# Reading a nanobody's interface with L-carnitine dehydrogenase

A glutamate on one helix of the target takes hydrogen bonds from two loops of our nanobody at once. The target is L-carnitine dehydrogenase from Alphaproteobacteria. Every structure and outcome here is a computed prediction, plausible but untested by experiment.

Target sequence: MNDALFQSAFRVLPDWVDYNGHMGDFAYGIAFSRSVTALMEEIGLGEAYRAENQATLYTLEMRIGYQRECHEGDAFTVATRVLAVDAKRMHLYQEMLDESGERLAWCEQVLLHVARKSGKPKAAPFPPVAAAHLQEMEMAQRDIPYPDWLNRRTGLG

Starting nanobody: EVQLLESGGGEVQPGGSLRLSCAASGFTFSGGAMSWYRQAPGKQREWVSHISSVGYTEYAESVKGRFTISRDNAKNTLYLQMSSLRAEDTAVYYCARLMIKDWDFEKVWGQGTLVTVKP

A model of the two together, with the target as the first chain:
């Protein structure tokens, strides 16, 4: 159910707040991006894989909605849902949640698996084990309610 | 306190088998991926194998087909079954876990267990 979502826990760092003491818009992007780093470790695309294969994920699209402010030291969790996956790409929906479970922000990302061939980055299929894990996550998460407004703007189409 | 304790190393003849264990404590073992690494004398530590929280496995090419990673989440234990051992498998073997807490990405290591494949 919701246990099928991939989760990462964070705190708002001192360098993440702006002159008003609120988490800056850039820092939300950092948090969402680093939660993808955590996902990569889980699915076998971590540092060892990337170094050995000269490979990584490129963000093709990122869209962030900001809903509630937060302040230095506040704890939050990023919950990541795999909306879709194909041979080379994944489409993620993420929510930044406070300790009470209220949504602070949301993010959609489309990411491309790339590997370097002769020093040039090229789109490449996910390794089979990572692909299988992503497909299992997508299937396990498909019955979790999907916000209507996401269907209109971002995806693999 | 996060701890990883490897065991099961020893001396073995070429072609032999060993089973390594890694006992974990101080964190939710079942909630994340686990890995094995090894370090031969005079060499950099190298990745050996990876198992996801739900059992998906990967192996370095040099050990594929000879080593099997597994986990027992009820016992908080990671395993590495090694077979068809060769001299080049001689190394200190480490289990590892990437810890993700409060924005901290920190790889936690055990103390290692020595595997020696005799000539």
């Amino acid at each position: 159910m919701n246990d099928a979502l991939f989760q990462s826990a964070f705190r708002v760092l001192p360098d993440w707040v702006d002159y008003n003491g609120h988490m800056g818009d850039f820092a939300y992007g950092i948090a969402f991006s680093r939660s993808v780093t955590a996902l990569m470790e889980e699915i076998g695309l971590g540092e060892a894989y990337r170094a050995e294969n000269q490979a990584t994920l490129y963000t093709l699209e990122m869209r962030i909605g900001y809903q509630r402010e937060c302040h230095e030291g506040d704890a939050f969790t990023v919950a990541t849902r795999v909306l879709a996956v194909d041979a080379k790409r994944m489409h993620l929906y993420q929510e930044m949640l406070d300790e009470s479970g209220e949504r602070l922000a949301w993010c959609e990302q489309v990411l491309l698996h790339v590997a370097r061939k002769s020093g040039k980055p090229k789109a490449a299929p996910f390794p089979p084990v990572a692909a299988a894990h992503l497909q299992e996550m997508e299937m396990a998460q498909r019955d979790i309610p999907y916000p209507d407004w996401l269907n209109r703007r971002t995806g693999l189409g | 306190e996060v701890q990883l304790l490897e065991s099961g190393g020893g001396e073995v003849q070429p072609g032999g088998s060993l089973r390594l264990s890694c006992a974990a404590s101080g964190f939710t073992f079942s909630g994340g991926a686990m890995s094995w690494y090894r370090q031969a004398p005079g060499k950099q530590r190298e990745w050996v194998s990876h198992i996801s929280s739900v059992g998906y496995t990967e192996y370095a090419e040099s050990v594929k087909g000879r080593f099997t990673i597994s986990r027992d989440n009820a016992k908080n234990t990671l395993y590495l079954q090694m077979s068809s051992l060769r001299a080049e498998d001689t190394a200190v073997y480490y289990c590892a876990r990437l810890m993700i807490k409060d924005w901290d990405f920190e790889k936690v290591w055990g103390q290692g267990t020595l595997v020696t494949v005799k000539p």

Numbering runs sequentially along each chain, without an antibody scheme. The glutamate is target E42, and its partners are binder A33 in CDR1 and S53 in CDR2. CDR2 also lies against target V129, A132, H133 and E136, while CDR3 covers the area around target R34.

## 1. Position 52

Is the mutant with S to L at position 52 worse at binding than the starting design? Yes, it is predicted to be far worse.

Binder S52, in CDR2, only grazes target E42 and H133. With leucine, the nanobody cannot be placed reliably on the target. Perhaps the space beside E42 is too tight and polar for a branched hydrocarbon. Serine stays.

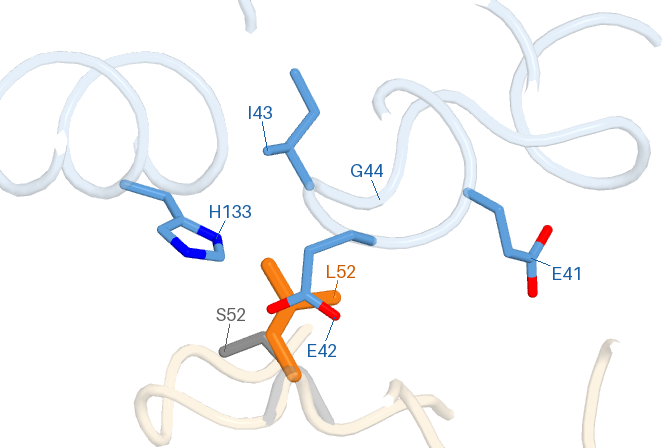
S to L at position 52, laid onto the earlier pose, with the old side chain gray, the new one orange, and target residues including E42 and H133 blue. These views use one predicted model apiece and draw its polar contacts as dashes; some don't hold up in repeat predictions, and the text doesn't count them.

## 2. Position 56

Would you call Y to P at position 56 a gain or a loss for binding? The prediction is a large loss.

Binder Y56, also in CDR2, rests against target V129, A132, H133 and E136 and hydrogen-bonds to E136. The mutant has no trustworthy placement. Proline lacks both the aromatic face and the hydroxyl, and it may also distort the loop.

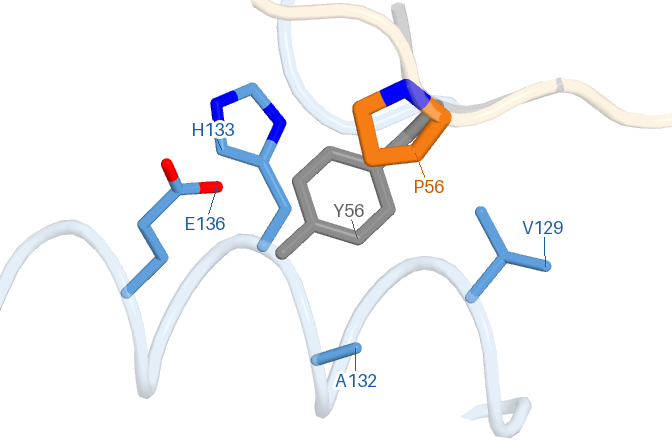
Y to P at position 56, laid onto the earlier pose beside target V129, A132, H133 and E136.

## 3. Position 33

Does A to Y at position 33 compromise binding relative to the best design so far? Yes, predicted binding suffers badly.

Binder A33 hydrogen-bonds to target E42 through its backbone. Tyrosine has the same backbone, yet the arrangement of the complex becomes uncertain. A backbone bond requires a close approach, which a bulky ring plausibly prevents.

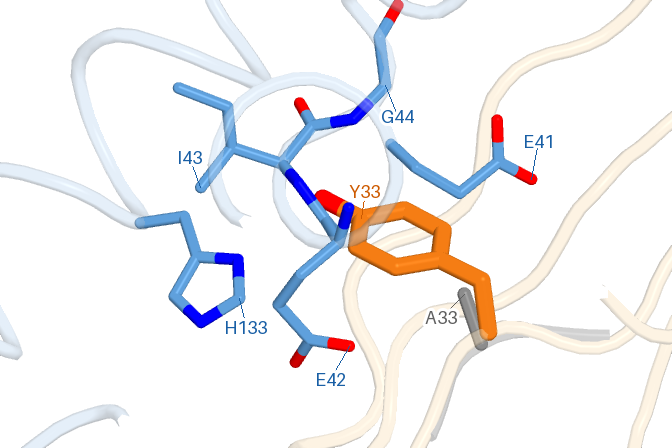
A to Y at position 33, laid onto the earlier pose near target E41, E42, I43 and G44.

## 4. Position 101

What does K to N at position 101 do to affinity for the target? It leaves predicted affinity about unchanged.

Binder K101, in CDR3, merely brushes target A9, and asparagine finds no lasting partner. Elsewhere, binder E58 gains contact with target G44 while binder F105 loses target A38. The lysine seems to contribute little, but with nothing gained, the mutation is not kept.

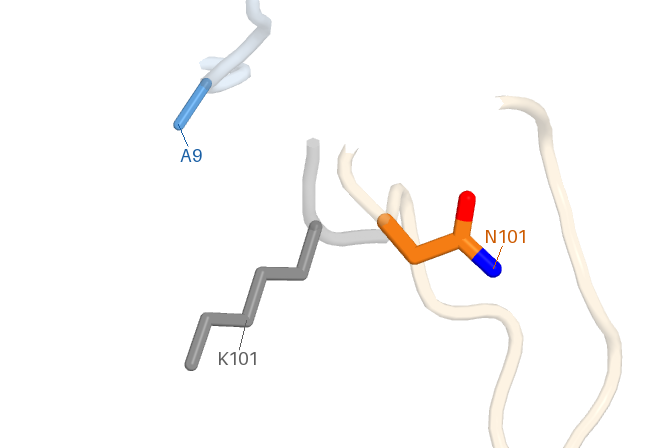
K to N at position 101, with target A9.

## 5. Position 56

Would Y to W at position 56 hurt how this binder sticks to the target? Yes, it is predicted to hurt.

Tyrosine's contacts along the target helix from V129 to E136 give way to an ill-defined complex. The loss is smaller than with proline, so an aromatic ring may be worth something, but tryptophan is larger and has no hydroxyl to offer E136.

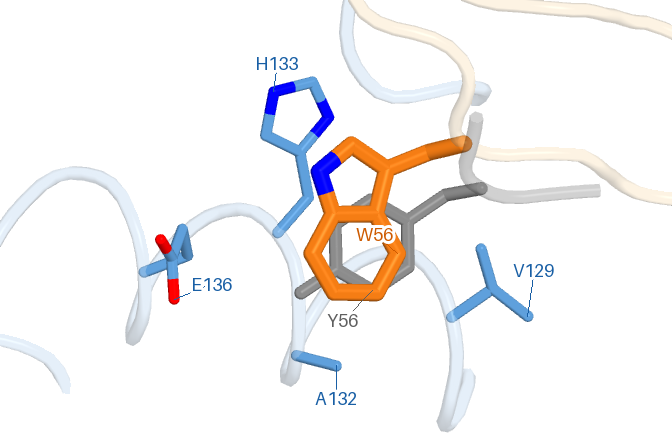
Y to W at position 56, with target V129, A132, H133 and E136.

## 6. Position 53

Is the mutant with S to K at position 53 a poorer binder than the best design so far? Yes, it is expected to be much poorer.

Binder S53 holds target E42 with both a backbone and a side-chain hydrogen bond. Lysine might look like a natural partner for glutamate, but no dependable binding geometry emerges. A short hydroxyl probably fits where a long, charged chain cannot.

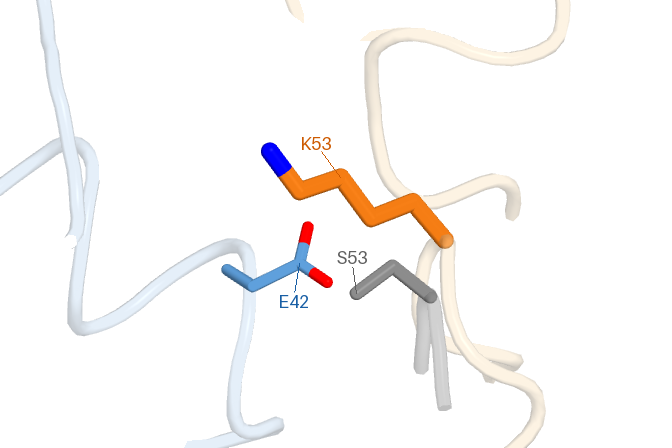
S to K at position 53, with target E42.

## 7. Position 56

In your view, is Y to R at position 56 a gain or a loss for binding? It is modelled as a heavy loss.

Arginine could in principle pair with target E136, tyrosine's hydrogen-bond partner, but this mutant finds no convincing position on the target. A flexible, charged chain is likely a poor substitute for a ring against target V129 and A132.

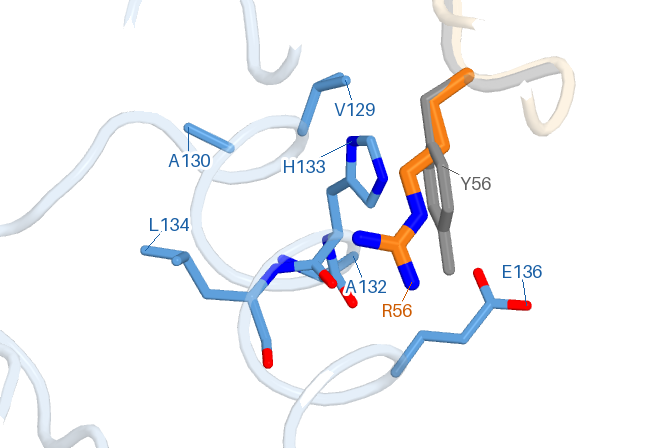
Y to R at position 56, laid onto the earlier pose near target V129, A132, H133 and E136.

## 8. Position 103

Does W to G at position 103 compromise binding? No, it is predicted to be a large improvement.

Binder W103, in CDR3, lies against target F10, L13, W16, I30 and R34. Glycine gives up that packing and makes a backbone hydrogen bond to R34, while neighbouring binder D104 gains a salt bridge to the same arginine. Removing the ring, or loosening the backbone, may let the loop meet R34 with polar partners. Evidently a side chain can touch many residues and still be a poor choice. This mutant becomes the best design so far.

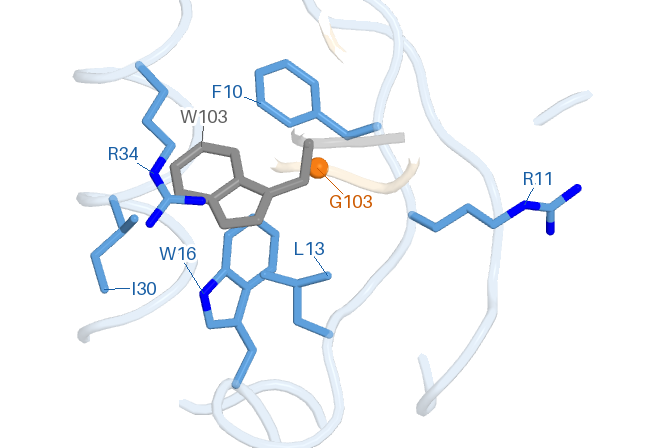
W to G at position 103, with target F10, L13, W16, I30 and R34.

## 9. Position 56

With G103 in place, what does Y to R at position 56 do to affinity? It lowers predicted affinity sharply.

Binder Y56 still lies along the same helix, here hydrogen-bonding to the backbone of target A132. Arginine again leaves the complex unresolved, which suggests that the altered CDR3 cannot make up for losing this tyrosine.

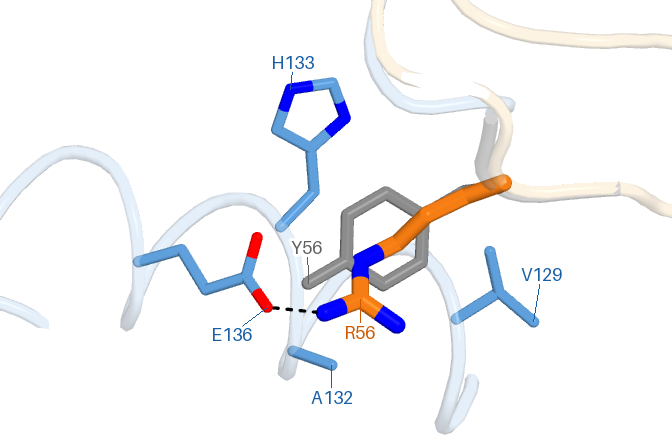
Y to R at position 56, with target V129, A132, H133 and E136.

## 10. Position 58

Would E to Q at position 58 hurt the binder's hold on the target? No, it is actually predicted to help.

Binder E58, in CDR2, touches target V129. Glutamine keeps that contact, settles against target G44 and hydrogen-bonds to the backbones of target I43 and G44. Its amide can donate hydrogen bonds, as a carboxylate cannot, and shedding a negative charge may suit this acidic surface. Binder W47 and H50 also gain contact with target E52 and E41, respectively. We carry Q58 forward.

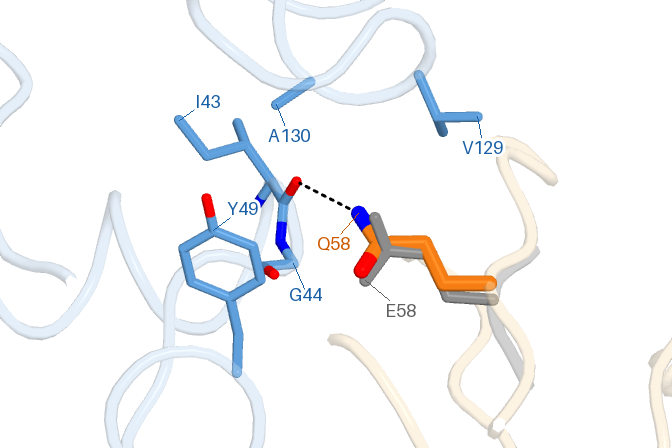
E to Q at position 58, with target I43, G44 and V129.

## 11. Position 52

Does the mutant with S to G at position 52 bind worse than the best design so far? Yes, its computed binding is far worse.

Binder S52 now rests against target E42, and with glycine the nanobody's placement is in doubt. Since leucine also fares badly, the position seems to need a small side chain, perhaps to support the loop without crowding E42.

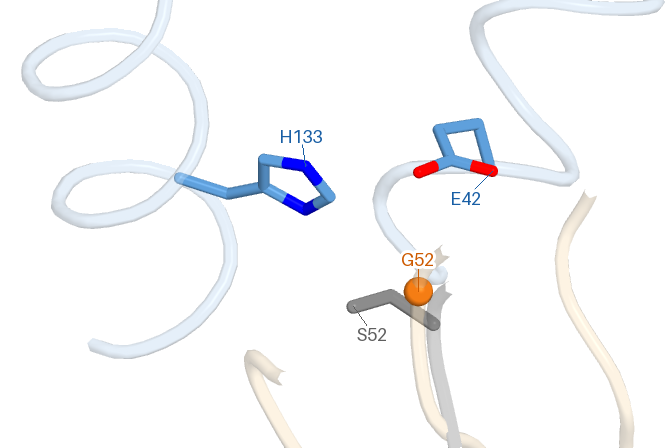
S to G at position 52, with target E42 and H133.

## 12. Position 31

Would you judge G to S at position 31 a gain or a loss for binding? By prediction it is neither, just a wash.

Neither residue keeps up contact with the target at this CDR1 position, so the added hydroxyl presumably has little to do. G31 stays.

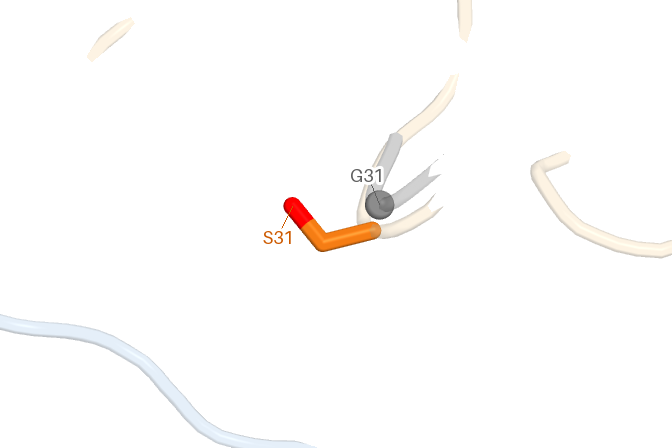
G to S at position 31, with no target residue close enough to draw.

## 13. Position 98

Does L to G at position 98 compromise binding relative to the best design so far? No, modelled binding improves.

Binder L98, in CDR3, leans on target E41, whereas glycine has no stable contact. Around it, binder F105 picks up E41, and binder I100 and D104 close against target R34. Packing is lost between binder W47, H50 and Q58 and target E52, E41 and G44, respectively. This exchange does not clearly explain the gain, though removing leucine may let CDR3 settle better. G98 is kept.

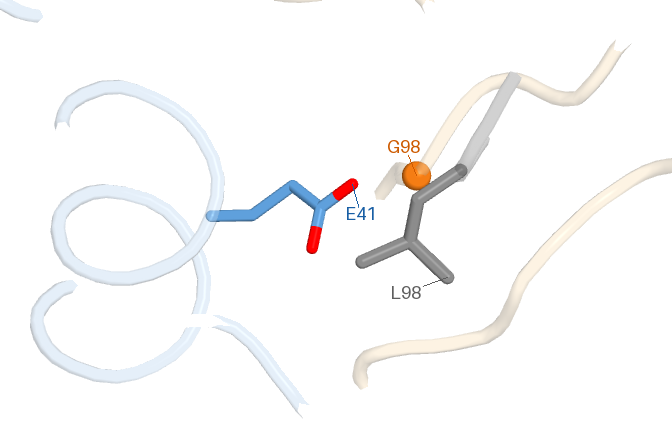
L to G at position 98, with target E41.

## 14. Position 50

What does H to Y at position 50 do to affinity? Computed affinity stays about the same.

Binder H50, in CDR2, hydrogen-bonds to the backbone of target E41. Tyrosine instead bonds to the backbones of target E42 and G44 and presses against both, while binder A33 loses its packing against E42. The trades appear to cancel, and H50 stays.

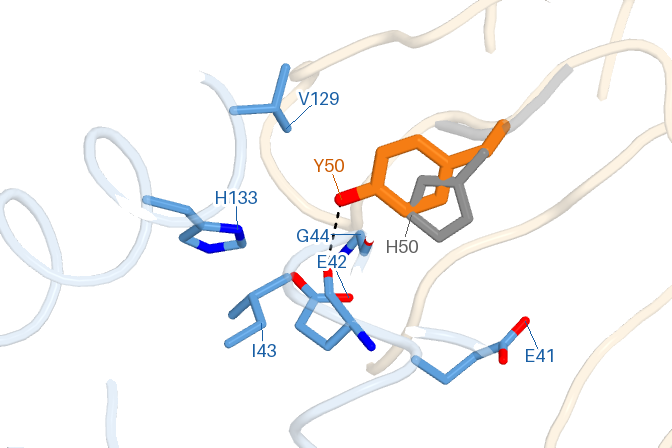
H to Y at position 50, with target E41, E42, I43 and G44.

## 15. Position 56

Would Y to E at position 56 hurt how the nanobody sticks? Yes, it is expected to hurt.

Of tyrosine's packing partners, glutamate retains only target H133, and it puts a negative charge near target E136, where there was a hydrogen bond. Repulsion may contribute, but positively charged arginine loses too, so the likelier common cause is the loss of tyrosine's particular fit.

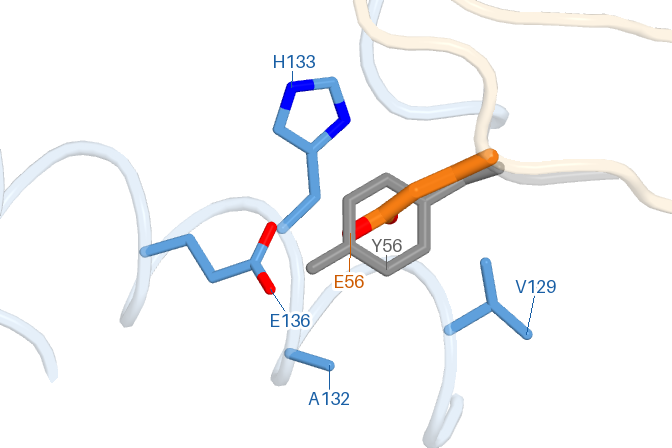
Y to E at position 56, with target V129, A132, H133 and E136.

## 16. Position 107

Is the mutant with K to S at position 107 worse at binding than the best design so far? No, they are predicted to be comparable.

Binder K107, in CDR3, only skims target E41 and E47, and serine makes no persistent contact. Opposite charges that meet so loosely seem to add little. The mutation is not kept.

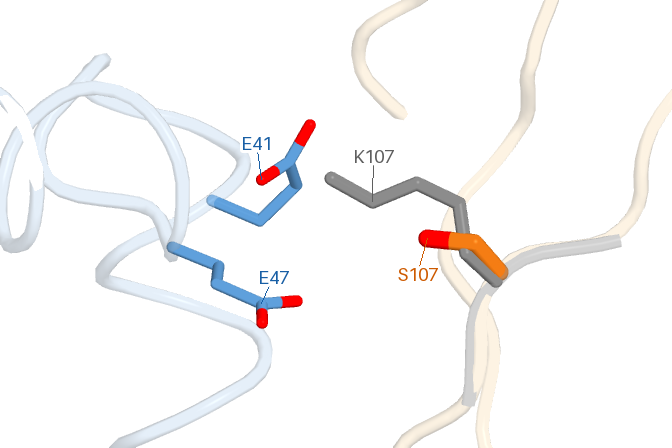
K to S at position 107, with target E41 and E47.

## What this target wants

The best design overall carries W to G at position 103, E to Q at position 58 and L to G at position 98. It is predicted to bind far better than the start, with a confidently modelled interface.

Final nanobody: EVQLLESGGGEVQPGGSLRLSCAASGFTFSGGAMSWYRQAPGKQREWVSHISSVGYTQYAESVKGRFTISRDNAKNTLYLQMSSLRAEDTAVYYCARGMIKDGDFEKVWGQGTLVTVKP

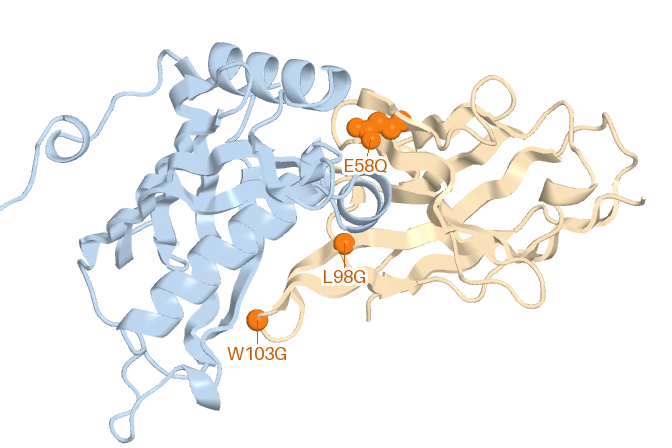
The whole final complex, with the target pale blue, the binder pale orange and the side chains that differ from the start as orange spheres.

Around target E42, the predictions favor small binder residues: A33 and S53 to supply hydrogen bonds, with S52 alongside. Against the target helix from V129 to E136, they favor binder Y56, with its ring and hydroxyl, over every replacement tried. Nearby, at binder position 58, they prefer a neutral amide to an acid.

In CDR3, they favor glycine at 98 and 103. The backbone of binder G103 and the carboxylate of D104 then engage target R34, while hydrophobic binder I100 covers target F10 and R34, and binder F105 covers target T37, A38 and E41. Binder positions 31, 50, 101 and 107 each tolerate the one alternative tried.

The predictions argue against bulk at binder positions 33, 52 and 53, against removing the side chain at 52, and against adding a positive residue merely because a target glutamate lies close by.